Side-chain replacements in a minibinder against an Ilumatobacter helix-turn-helix protein

The target was a helix-turn-helix domain-containing protein from Ilumatobacter sp., possibly a single domain of it. Its site was a largely helical surface of aliphatic and aromatic side chains, accompanied by several charged residues.

Target sequence: MSEQDDKMNPSGRPSACWVRIEAAAEWLGLGVRFLRRPVAEKRIPYSKVGKYLLFDLNELDDWVRSQHIDSLS

Starting binder, 73 residues: GKSFEEAYDELLSKLGDDAAFIFMIFYILVRRNPGLNISVEELYRILSRYEPDPEGIEEARRELQELIEKAKQ

Predicted complex (target, then binder):
């Protein structure tokens, strides 16, 4: 890290990586249609900023991992 | 073999939202670990063996998690 407190580095997005649903779906390897129902049912983490749905790729990664392990306990 | 989209739509139609959702989650997990050598067909087959009620879905999830853990060894 060139600067320890630079949380808003656009090229690196080190603290969060916010993307729209199209990029989130592509990140997951899915078509957008497969995210519509989980979003509507609040089964996938997202944030609503104004009229836009945004996804933090770090949070999505954590969410996928927790579905595999933590939900089983 | 069967594509993710075909298998997803079949599971949704035959077994409902929860089965399709779990299938999608494990598909994402398997894709992120390509050395596992677990196919879409194998994921579909496992989910197809269980009843679509909450207990059957949880048993399918447990078997899928065991499959992944076994494959990581």

Binder helix 1 lay against target L30, R33 and F34. Helix 2 covered much of the site, including target L30, P38, W63 and V64, and helix 4 reached target Q67 and H68. All structures and binding outcomes described here were computed, and none was measured.

Each variant was made from the best design so far, called the template. Replaced positions always belong to the binder, and their contact partners to the target.

(1) The first variant carried Y to R at positions 8 and 27, where the tyrosines had rested on target F34 and L30, respectively. With these replacements, the binder was expected to bind far less tightly, and no reliable complex was obtained. Charged side chains probably suited this hydrophobic patch poorly, although the two effects could not be separated.

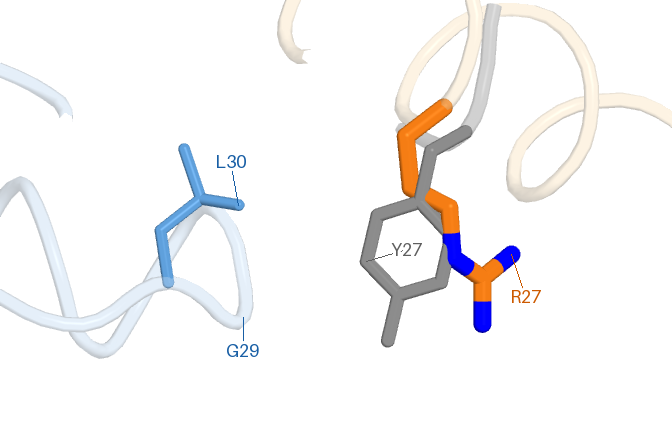
Y to R at position 27, overlaid on the template's pose, with the old side chain gray, the new one orange and target G29 and L30 blue. These views use one predicted model apiece and draw its polar contacts as dashes; some don't hold up in repeat predictions, and the text doesn't count them.

(2) This variant combined M to Y at position 24, Y to F at 27 and R to I at 62. M24 had contacted target L30, F34 and P38, Y27 had touched L30, and R62 had grazed L72. If tested, the variant was predicted to fall far behind the template. Its placement was uncertain. A rigid ring may not have fitted the space occupied by flexible methionine.

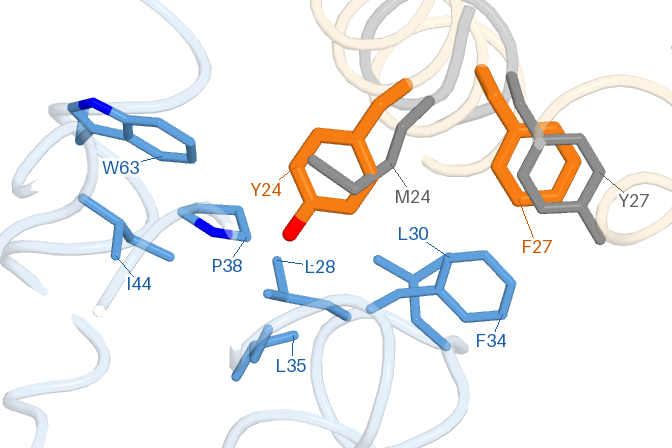
M to Y at position 24 and Y to F at 27, with target L30, F34, P38 and W63.

(3) The replacements were E to I at position 5, D to E at 17 and I to G at 28. E5 had lain against target F34, D17 had paired with R37 near E41, and I28 had nestled among L28, L30 and V64. The prediction: a much worse binder, without a dependable pose. Glycine plausibly left a hydrophobic cavity and destabilized helix 2.

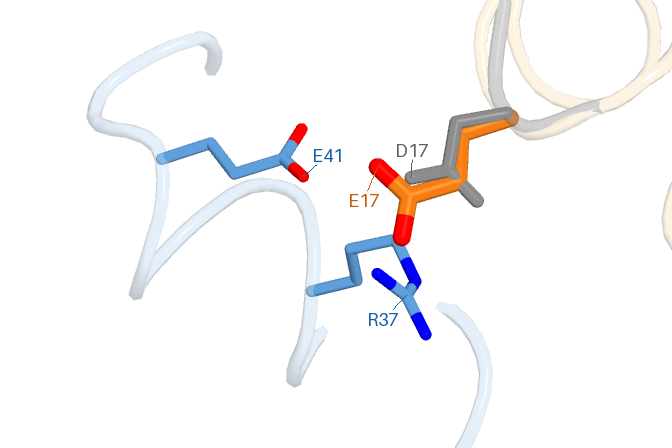
D to E at position 17, overlaid on the template's pose beside target R37 and E41.

(4) Y to N at position 8 accompanied D to Y at 18, I to N at 25 and R to I at 62. Y8 had touched target F34, D18 had formed a salt bridge with R43, I25 had contacted W63 and Q67, and R62 had brushed L72. Binding was expected to be far weaker, and the binder could not be placed reliably. Losing nonpolar surface and a charge pair together was a likely cause.

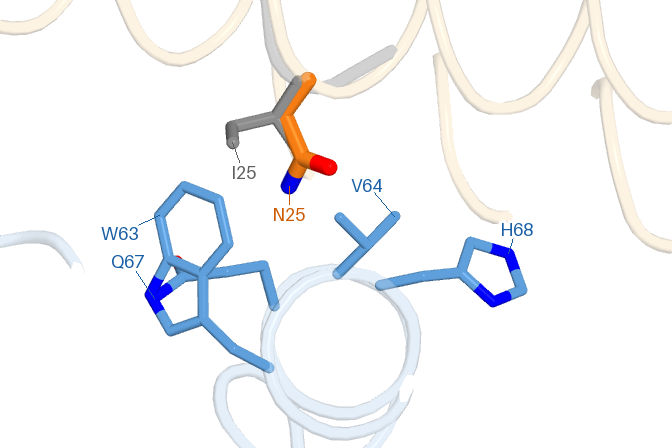
I to N at position 25, overlaid on the template's pose near target W63 and Q67.

(5) R to K at position 49 was paired with Q to N at 65. R49 had no persistent partner, whereas Q65 had leaned on target H68 and hydrogen-bonded to its backbone. In a test, this variant would be expected to come out ahead, and it became the template. N65 packed against H68 and I69 without that hydrogen bond, and K49 made no lasting contact. The shorter amide may have fitted better, though neither replacement was tried alone.

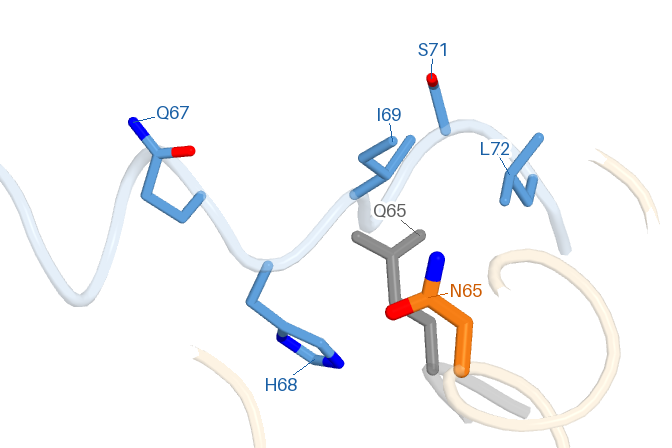
Q to N at position 65, with target H68, I69 and S71.

(6) This variant carried D to K at position 17, R to N at 32 and E to S at 69. D17 had paired with target R37, R32 had bonded to D61 and the W27 backbone, and E69 had skimmed H68. The modelled result: a worse binder. K17 formed a salt bridge with target E41, but N32 and S69 held no steady contacts. Losing both arginine interactions probably outweighed the new pairing.

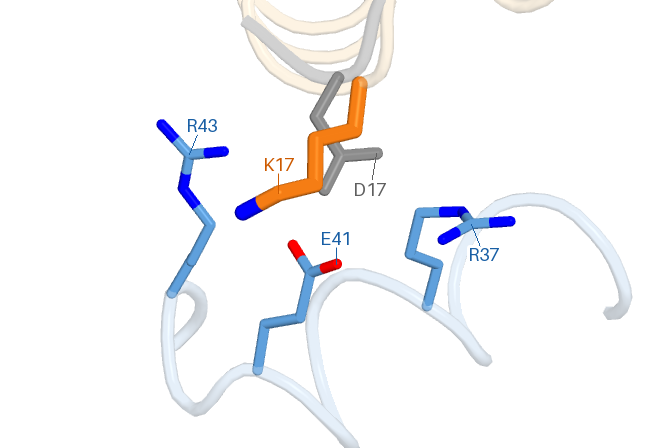
D to K at position 17, with target R37, E41 and R43.

(7) The replacements were E to D at position 5, L to I at 29, G to E at 35 and E to Q at 42. E5 had touched target F34 and L29 had touched V64 and H68, while the others lacked regular partners. With these changes, the binder was expected to bind more tightly, and all were carried forward. D5 kept F34 and added a salt bridge to R33, I29 retained only H68, and E35 and Q42 remained unengaged. The added charge pair may have helped, but its contribution was not isolated.

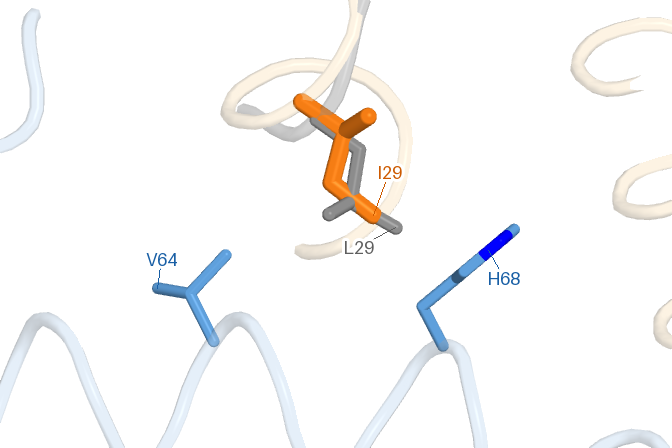
L to I at position 29, with target V64 and H68.

(8) F to D at position 4 came with D to E at 5, I to S at 25 and R to L at 32. F4 had covered target L30 and F34, D5 had engaged R33 and F34, I25 had met W63 and Q67, and R32 had held W27 and D61. The variant was predicted to trail the template widely, and no credible pose emerged. Polar groups at hydrophobic contacts, and leucine opposite a carboxylate, were likely mismatches.

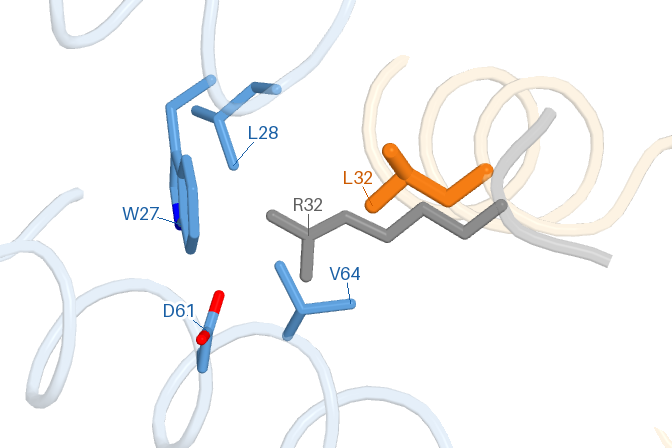
R to L at position 32, overlaid on the template's pose near target W27 and D61.

(9) This variant combined D to N at position 18, I to L at 29, R to Y at 32 and I to R at 68. D18 had paired with target R43, both isoleucines had touched H68, and R32 had held W27 and D61. The computed outcome: a far worse binder. N18 hydrogen-bonded to R43, L29 met V64 and I69, Y32 hydrogen-bonded to D61 while touching V64 and R65, and R68 reached the S71 and L72 backbone. However, the binder shifted, separating its L12 from target R37 and breaking hydrogen bonds from its R61 and N65 to the target backbone. The new contacts apparently did not offset these losses and the missing salt bridges.

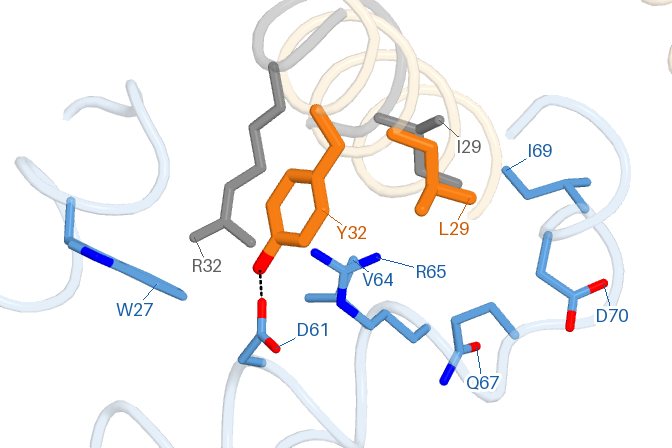
R to Y at position 32 and I to L at 29, with target D61, V64, R65 and I69.

(10) The replacements were D to Q at position 9, M to V at 24 and Y to W at 27. D9 had paired with target R33, M24 had contacted L30, F34 and P38, and Y27 had rested on L30. Much looser binding was expected, with no trustworthy arrangement of the chains. Valine, shorter and less suited to helices, may have underfilled the methionine's space, while glutamine removed a complementary charge.

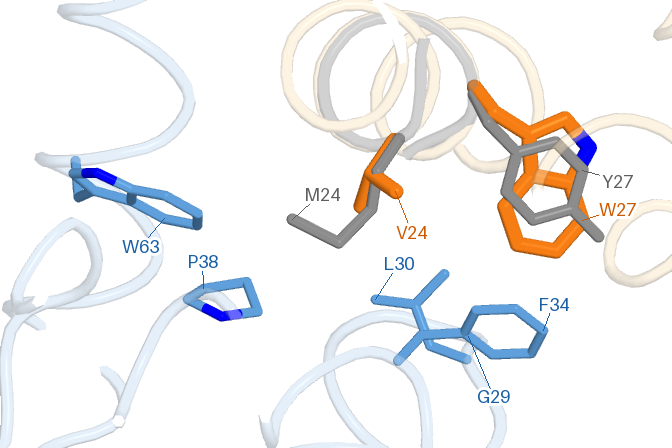
M to V at position 24 and Y to W at 27, overlaid on the template's pose near target L30, F34 and P38.

(11) Y to L at position 8 and Y to S at 27 replaced the rings lying on target F34 and L30. If tested, this variant was predicted to finish well behind the template. Its pose was unresolved. Because no charge was introduced, the result suggested that one or both aromatic rings mattered in their own right.

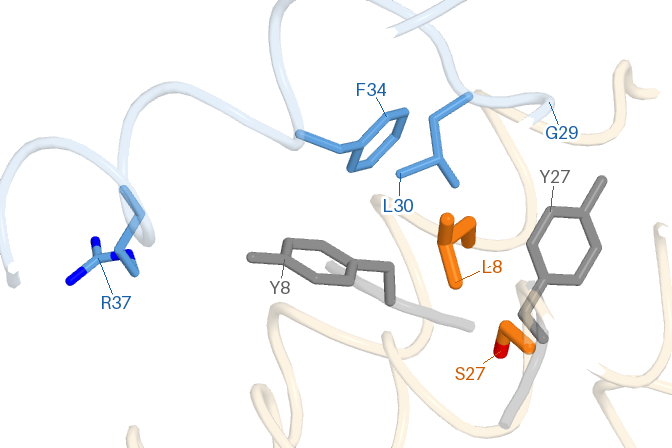
Y to L at position 8 and Y to S at 27, overlaid on the template's pose near target L30 and F34.

(12) D to W at position 5 accompanied D to Q at 17, D to A at 18 and R to H at 32. The old residues had formed salt bridges with target R33, R37, R43 and D61, respectively. The prediction: a much poorer binder, with no reliable placement. Removing these charge pairs together was a plausible cause, though tryptophan's bulk may have contributed.

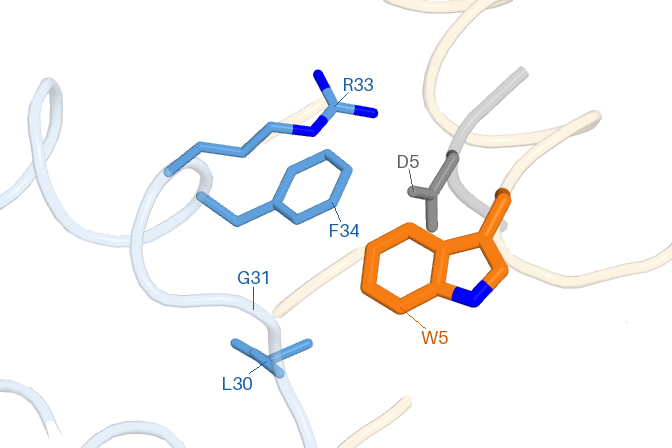
D to W at position 5, with target L30, R33 and F34.

(13) This variant carried K to M at position 2, D to S at 17 and K to R at 70. Only D17 had engaged the target consistently, pairing with R37 while lying near the like-charged E41. With these replacements, the binder was expected to bind more tightly, and it became the template. S17 hydrogen-bonded to E41, while M2 and R70 found no stable partners. A small neutral donor may have relieved repulsion, although indirect effects of the other replacements were not excluded.

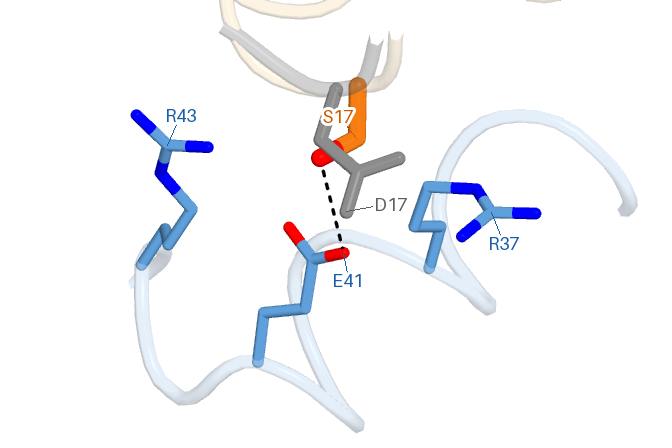
D to S at position 17, with target R37, E41 and R43.

(14) The replacements were D to W at position 9, R to N at 61 and N to H at 65. D9 had paired with target R33, R61 had hydrogen-bonded to the Q67 backbone and touched S71, and N65 had touched H68 and hydrogen-bonded to S71. A test would be expected to put this variant far behind the template. No dependable complex was modelled, perhaps because polar contacts on helices 1 and 4 were disturbed at once.

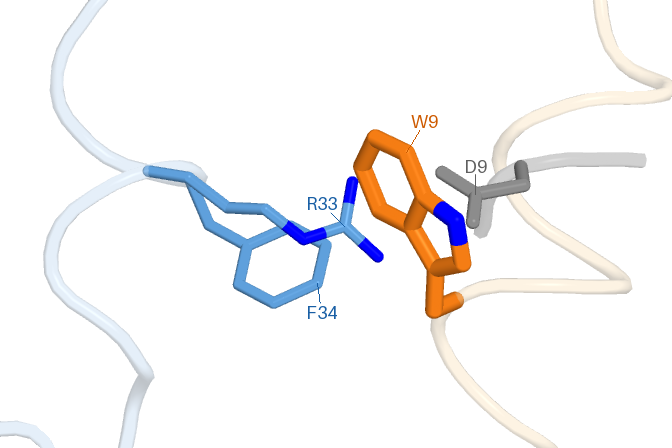
D to W at position 9, overlaid on the template's pose beside target R33 and F34.

(15) F to Y at position 4 came with F to M at 21 and I to L at 29. F4 had covered target L30 and F34, F21 had spanned P38, R43 and W63, and I29 had touched H68. The modelled result: a worse binder. Y4 kept its partners, and L29 and the unchanged I25 added contact with V64, but M21 retained only R43. Lost ring packing against P38 and W63 seemed the likeliest explanation.

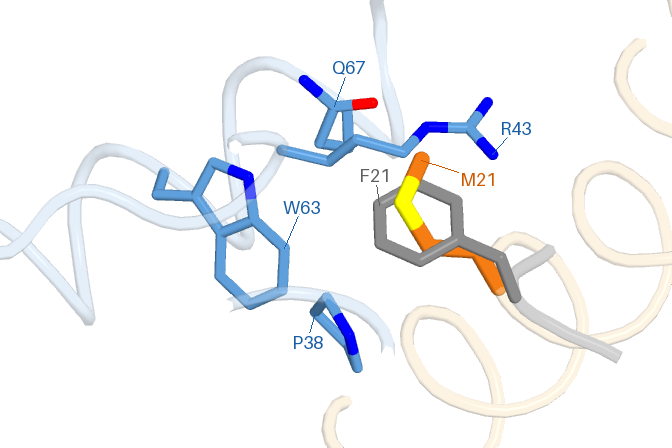
F to M at position 21, with target P38, R43 and W63.

(16) This variant combined S to E at position 17, I to V at 25 and K to T at 72. S17 had hydrogen-bonded to target E41, I25 had contacted W63 and Q67, and K72 had grazed H68. The binder was expected to bind far less tightly. E17 formed a salt bridge with R37 but brought negative charge back beside E41, V25 kept the same partners, and T72 had none. Renewed repulsion and valine's smaller surface may both have contributed, but the contacts did not fully explain so large a drop.

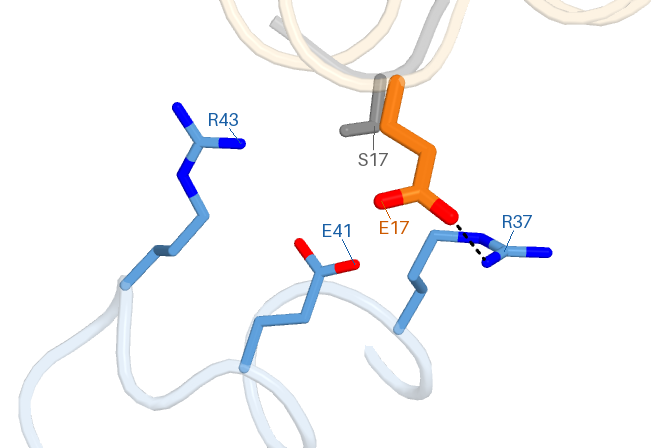
S to E at position 17, with target R37, E41 and R43.

The best design overall was variant 13, which also inherited the replacements of variants 5 and 7. It was predicted to bind far better than the starting design, with a confidently modelled interface.

Final sequence: GMSFDEAYDELLSKLGSDAAFIFMIFYIIVRRNPELNISVEQLYRILSKYEPDPEGIEEARRELNELIERAKQ

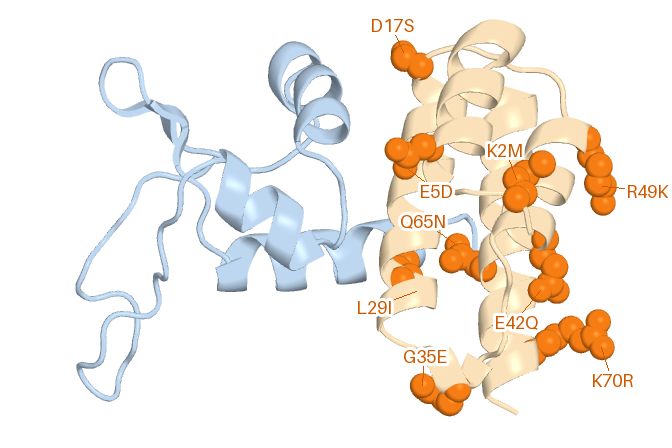
The final complex, with the target pale blue, the binder pale orange and side chains differing from the start shown as orange spheres.

Because replacements always came in groups, the preferences of single positions remained inferences. The predictions favored a preserved hydrophobic face on the binder: aromatic rings at 4, 8 and 27 over target L30 and F34, phenylalanine at 21 against P38 and W63, flexible methionine at 24, and isoleucines at 25, 28 and 29 along target W63, V64 and H68.

Around this face, they favored aspartates at binder positions 9 and 18 for target R33 and R43, arginine at 32 for D61 and the W27 backbone, and arginine at 61 for the Q67 backbone. Short neutral polar residues suited positions 17 and 65, with serine beside target E41 and asparagine beside H68 and S71. Aspartate at 5 still touched target F34 in the final model, although its salt bridge had not persisted. The predictions disfavored small or charged substitutes on the hydrophobic face, loss of the charge pairs at 9, 18 and 32, and an acidic side chain at 17 beside target E41.